Binder designs for ribosomal protein uS8

The binder covers a surface where exposed methionine, leucine and tryptophan side chains lie around a glycine-rich loop, with acidic residues nearby. This surface belongs to small ribosomal subunit protein uS8 from Thermodesulfovibrio yellowstonii, and the 71-residue minibinder meets it mainly through helices 2 and 3. Nothing here is measured in an assay: all structures and effects on binding are a model's predictions.

Target sequence: MITDPISDMLTRIRNAIKVKADKVDIPASRMKIEISKILKEEGFIKSYKIIKDKKQGIIRINLKYTSEGDSVISNLQRISKPGRRVYVSKDEIPHVMGGLGVAILTTSQGVMTDKECRHKGVGGEVICYIW

Starting binder: QLPTRAELEALAREVFEATKKIKSRSRVREIILEAFRAAAKRKGLKSYDAANWNEFMFLVGALHEEERRRQ

This is the structural model for those sequences.
């Protein structure tokens, strides 16, 4: 039983990076697909695709490394968790690593980055930090 | 051997000056990584030490944050 599917996703990515895997497979959901889209847009992964199976599908993420073999993703930190949620107003949107990192939030207007939240003037639940 | 704190700070300021007008944080992170890799190569290191990399990225990020506050 997975009590925090987002934490499970981040752990799978972290573990794949530890062994320098080219790809990581994650059970699909709408939230995880939106996170994957942001990871691609922010340059943290090479690509992702959705693979149909007899269940809810699989997200296959192609991980990104430098030519020297170092991961482009330095850290993945789960923030809001079941049992201890973290919400911020539009004026409290976090800055990750001086603005060079990314926060992912769920808002009334969808899943978006800290940058998008500031632009749209919305707050929300802080899902994770990535840098 | 590992870069000293002073070496990391000097490189971070150099990278900040080179990236302070770049809008894309993905592009800035790419330049930071390339600069850190080049510095590691000059020290004979085959790959990054994660702690030094995180500290370096933090130092560059702090300079960008300080610049934003002054504007």
């Amino acid at each position: 039983m997975i009590t925090d599917p987002i934490s499970d996703m981040l752990t799978r990515i972290r573990n794949a990076i530890k062994v320098k895997a080219d790809k990581v497979d994650i059970p699909a959901s709408r939230m995880k697909i939106e996170i994957s889209k942001i990871l691609k847009e922010e340059g943290f992964i090479k690509s992702y695709k959705i693979i149909k199976d007899k269940k809810q599908g699989i997200i296959r993420i192609n991980l990104k490394y430098t030519s020297e073999g170092d991961s482009v993703i330095s850290n993945l930190q789960r923030i809001s968790k079941p049992g201890r949620r973290v919400y911020v107003s539009k004026d409290e949107i976090p800055h990750v690593m001086g603005g060079l990192g990314v926060a992912i939030l769920t808002t009334s207007q969808g899943v978006m980055t800290d940058k998008e939240c500031r632009h749209k003037g919305v707050g929300g639940e802080v899902i994770c930090y990535i840098w | 051997q590992l870069p000293t704190r002073a070496e990391l700070e000097a490189l971070a300021r150099e990278v900040f000056e080179a990236t302070k007008k770049i809008k894309s944080r993905s592009r800035v992170r790419e330049i930071i990584l390339e600069a850190f890799r080049a510095a590691a190569k000059r020290k004979g290191l085959k790959s990054y030490d994660a702690a030094n990399w995180n500290e370096f990225m933090f130092l560059v990020g702090a300079l960008h944050e300080e610049e934003r506050r002054r504007q």

Each design mutates the baseline, the best binder so far, which is initially the starting one.

Problem: Is the variant with V28→I and N54→S a weaker or stronger partner for the target?

Solution: Apparently neither, by prediction. In binder helix 2, I28 rests against target L100 just as valine does. In helix 3, the shorter S54 gives up asparagine's hydrogen bond to target W131, with no evident net cost. Neither mutation is kept.

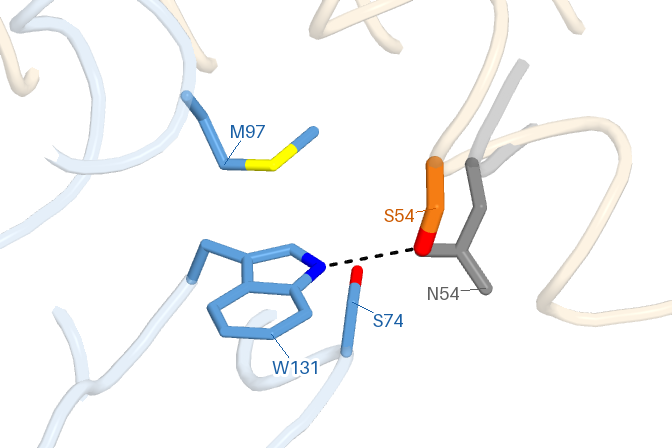
N54→S near target S74, M97 and W131, with the old side chain gray, the new one orange and target residues blue. Dashes in these pictures mark polar contacts in a single prediction; some don't hold up in repeat predictions, and the text doesn't count them.

Problem: Would S26→T with R68→Q strengthen how the binder grips the target?

Solution: No, predicted binding stays roughly where it is, and the baseline stands. In binder helix 2, T26 retains a hydroxyl and the hydrogen bond to the backbone of target E42. In helix 3, Q68 loses arginine's bond to the backbone of target G98, while binder E65 gains one to target H95, which may compensate.

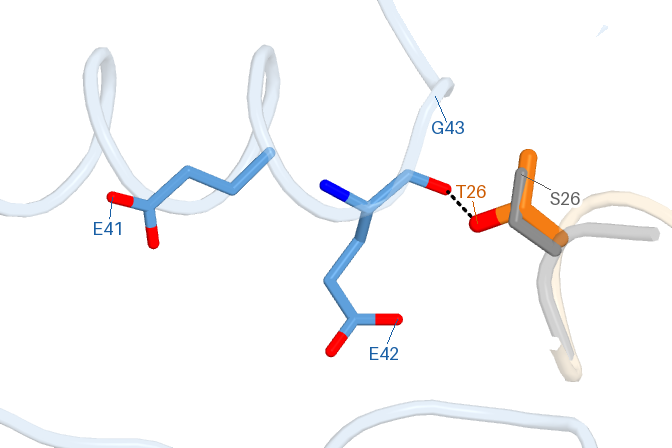
S26→T beside target E41, E42 and G43.

Problem: Does G61→T make this a better or a worse binder?

Solution: A worse binder, the model predicts, so the mutation is dropped. G61 in binder helix 3 only grazes target M97, G98 and L100. Threonine packs against M97, but binder S26, Y48 and M57 lose contacts with target E42, D70 and L100, respectively. A branched side chain may nudge the binder out of position.

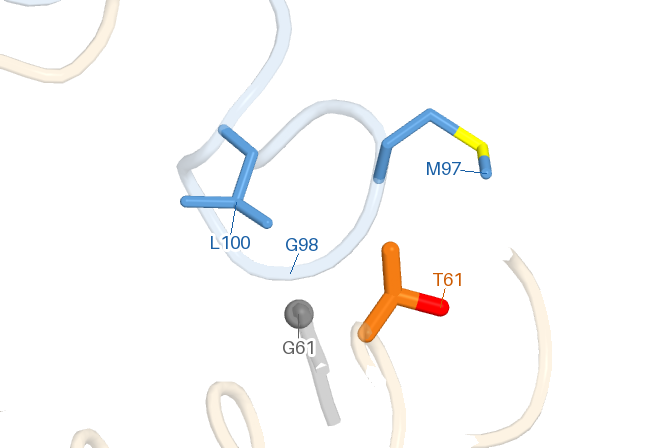
G61→T facing target M97, G98 and L100.

Problem: How would binding shift if the binder took on G61→A?

Solution: It is not expected to shift. Alanine also meets target M97, and binder R25 and R68 gain contacts with target K115 and H95, but binder M57 and V60 leave target L100. A methyl group seems to fit without net benefit, so glycine stays.

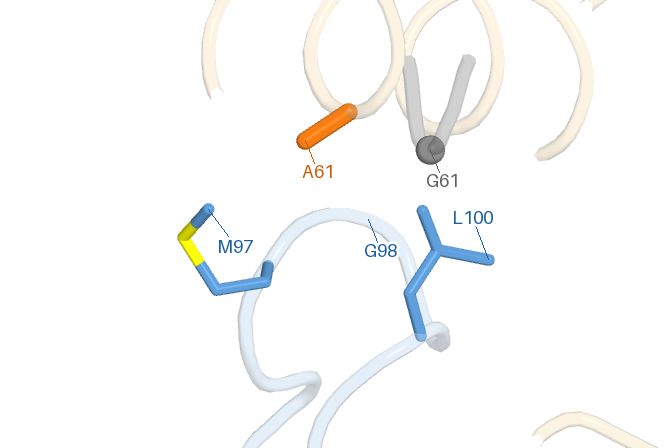
G61→A facing target M97, G98 and L100.

Problem: Is the variant with K41→E and G61→A a weaker or stronger partner?

Solution: Neither, it appears from the model, and the baseline is unchanged. Reversing the charge at position 41 in binder helix 2 removes a salt bridge to target E68, while binder A61 again meets target M97. Binder S26 and R29 lose polar contacts with target E42, and binder M57 leaves target L100. The contacts do not explain why these losses are tolerated.

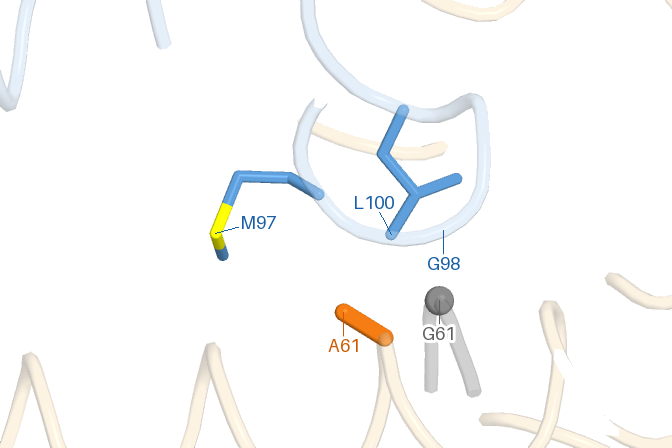
G61→A in this double mutant, with target M97, G98 and L100.

Problem: Would S26→Y strengthen the binder's grip?

Solution: No, computed binding stays about level, and serine remains. Tyrosine trades the backbone hydrogen bond at target E42 for packing against target E42 and G43 and a hydrogen bond to target K64. The site seems roomy enough for an even exchange.

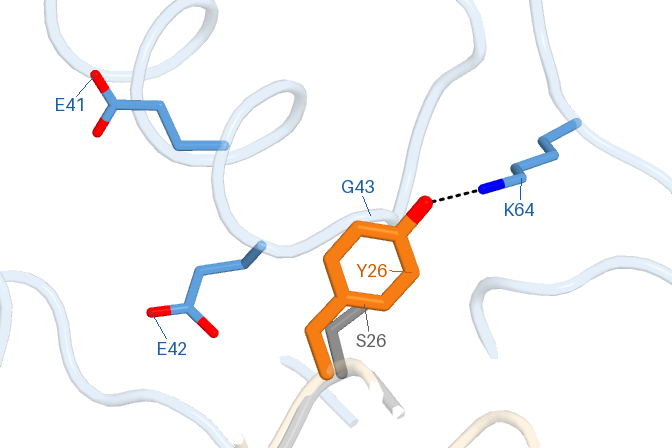
S26→Y among target E41, E42, G43 and K64.

Problem: Does W53→F turn this into a better or a worse binder?

Solution: A better binder, by prediction, and F53 enters the baseline. Tryptophan in binder helix 3 forms a hydrogen bond with target S74. Phenylalanine packs against that serine instead, and binder L33 gains contact with target D70. The smaller ring may let the helices settle more snugly.

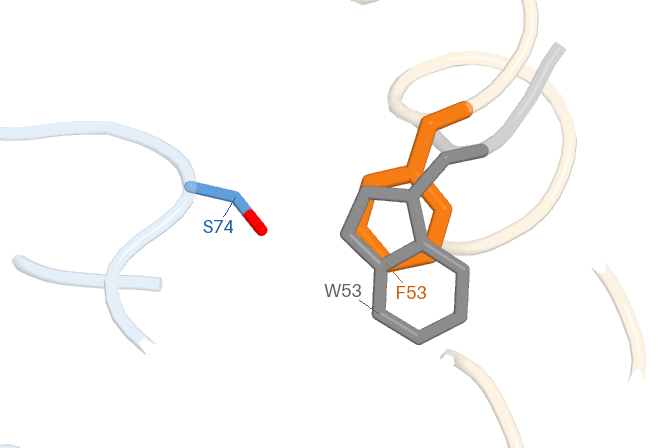
W53→F next to target S74.

Problem: How would binding shift with K23→Q and R29→A?

Solution: It would probably not shift, the model suggests, so neither is kept. In binder helix 2, alanine loses arginine's hydrogen bonds to the backbones of target E42 and L100 and only brushes target F44 and V72. The backbone of Q23, in a binder loop, now bonds to target K115, and binder S26 settles against target G43 and F44, perhaps offsetting the loss.

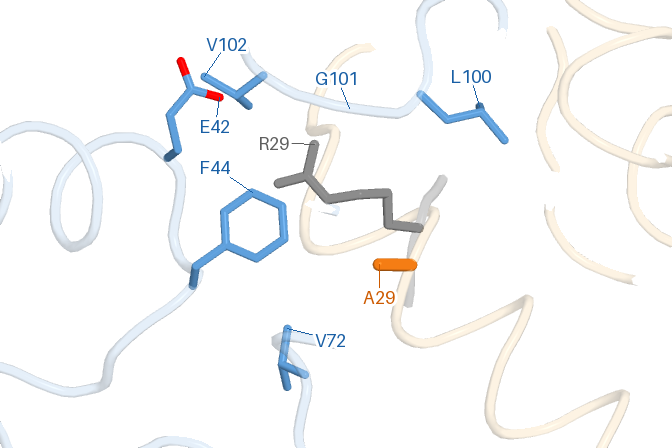
R29→A with target E42, F44, V72 and L100.

Problem: Is the variant with R25→S and Y48→S a weaker or stronger partner?

Solution: Far weaker, by prediction, and it is discarded. R25 in binder helix 2 forms salt bridges with target E42 and D114, bonds to the backbone of target G101, and lies against target L100, V102 and K115. Serine offers only a hydrogen bond to K115. In the binder loop, S48 loses tyrosine's contact with target D70. Losing a long, positive side chain between acidic residues is the likelier cause, though neither mutation is tested alone.

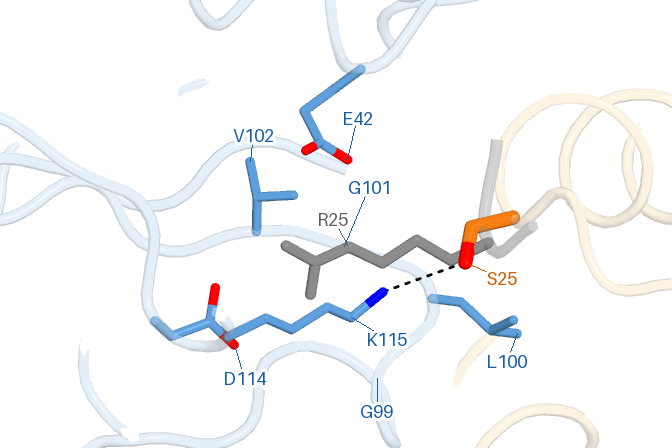
R25→S among target E42, G101, V102, D114 and K115.

Problem: Would V28→I alone strengthen the grip?

Solution: No, modelled binding is much the same, so valine stays. Both side chains touch target L100, and the extra carbon seems to add nothing useful.

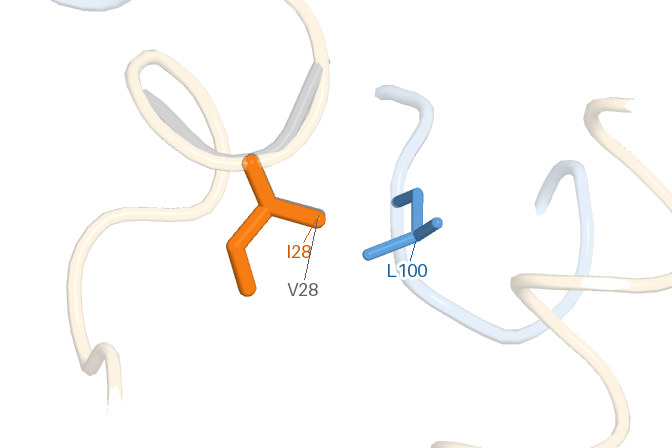
V28→I against target L100.

Problem: Do Y48→I and M57→F make a better or a worse binder?

Solution: A better binder, the model predicts, and both join the baseline. Binder I48 preserves the loop's contact with target D70. In helix 3, F57 keeps methionine's contacts with target M97 and L100 and also reaches target W131, although binder V60 leaves L100. A rigid ring plausibly fills this hydrophobic patch better, but either mutation could account for the gain.

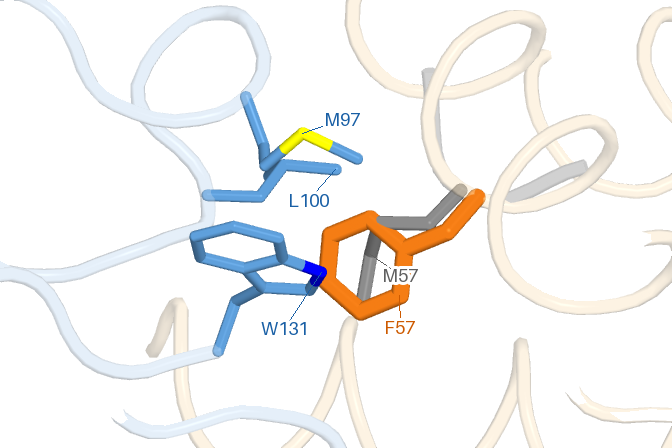
M57→F among target M97, L100 and W131.

Problem: How would binding shift if the binder took on F53→W and E65→W?

Solution: It is predicted to weaken, so the baseline holds. Binder W53 regains its hydrogen bond to target S74, while binder N54 loses its own to target W131. Farther along helix 3, W65 lies against target H95, whereas glutamate touches target G98. The result fits the earlier preference for F53, though W65 may contribute.

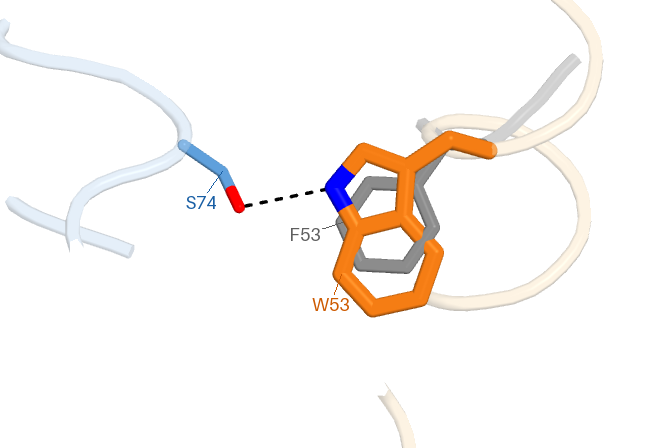
F53→W next to target S74.

Problem: Is the variant with A50→E and F58→A a weaker or stronger partner?

Solution: Stronger, it appears from the model, and it becomes the baseline. Both positions are in binder helix 3. Position 50 has no lasting contact with the target before or after, and A58 touches target M97 as phenylalanine does. These contacts do not explain the gain.

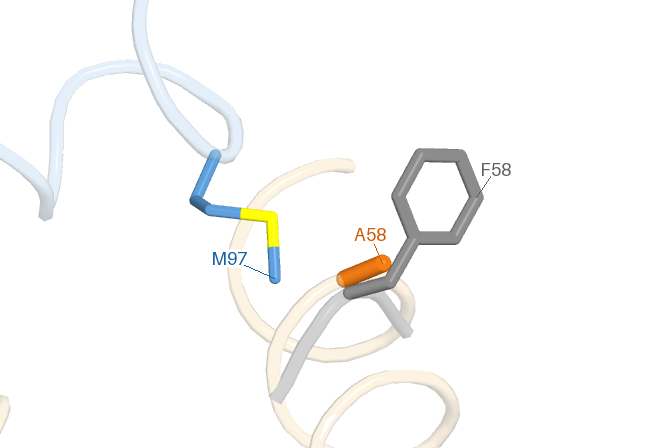
F58→A beside target M97.

Problem: Would I32→S with F57→V strengthen the grip?

Solution: No, it weakens the predicted grip, and both are rejected. In binder helix 2, S32 loses isoleucine's glancing contact with target L100. Binder V57 still touches target M97 and L100 but falls short of W131. Binder R25 and R29 also lose polar contacts with target G99 and E42. Reduced hydrophobic bulk at either mutated position may loosen the fit.

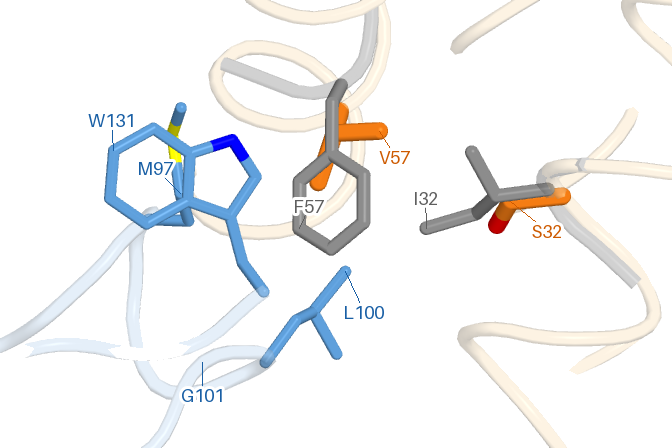
F57→V and I32→S with target M97, L100, G101 and W131.

Problem: Do I32→T and F57→E give a better or a worse binder?

Solution: A far worse binder, by prediction, so the baseline stays. Binder T32 makes no lasting target contact, and E57 merely skims target S74, M97, L100 and W131. Contacts lost elsewhere match those in the previous design, so the larger drop may reflect the cost of placing a charge against a nonpolar patch. The share due to T32 is unknown.

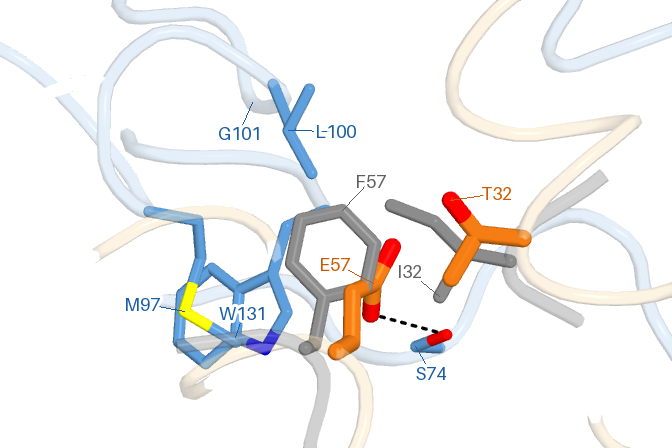
F57→E and I32→T with target S74, M97, L100, G101 and W131.

Problem: How would binding shift if the current baseline took on G61→T?

Solution: It is expected to weaken greatly, and glycine is retained. Threonine presses on target M97 and L100, while binder R25 loses its hydrogen bond to target G99, and binder S26 and R29 lose polar contacts with target E42. As before, bulk here on helix 3 seems to disturb the seating of helix 2.

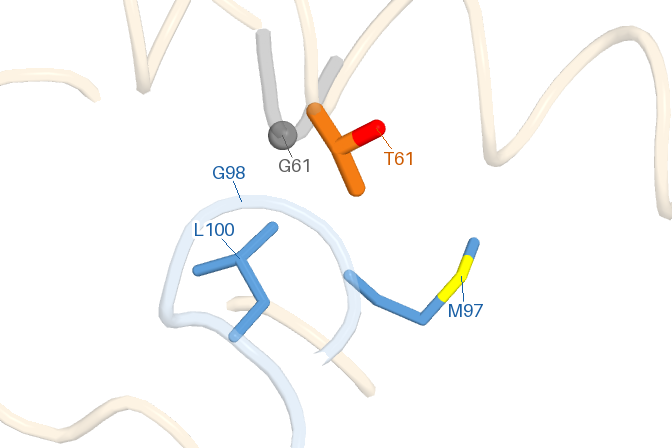
G61→T in the current baseline, facing target M97, G98 and L100.

The best design overall carries Y48→I, A50→E, W53→F, M57→F and F58→A. It is predicted to bind far better than the start, and its interface is modelled with confidence.

Final binder: QLPTRAELEALAREVFEATKKIKSRSRVREIILEAFRAAAKRKGLKSIDEANFNEFFALVGALHEEERRRQ

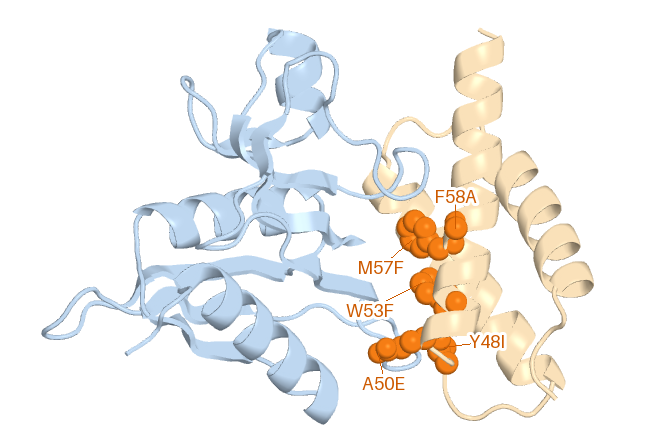
The final complex, with the target pale blue, the binder pale orange and side chains that differ from the start as orange spheres.

Against this target, the predictions favor a binder that combines a positive anchor with a hydrophobic face. Arginine at binder position 25 reaches target E42 and D114, and phenylalanine at 57 covers target M97, L100 and W131, although the evidence for both comes from paired mutations. Binder position 53 does better with phenylalanine than tryptophan. Binder I48, E50 and A58 belong to favored designs without individual credit, while positions 26 and 28 tolerate the substitutions tried.

The predictions also favor keeping binder position 61 as small as glycine or alanine. They argue against threonine there, against serines at both 25 and 48, and against a small or charged residue at 57 paired with a polar one at 32.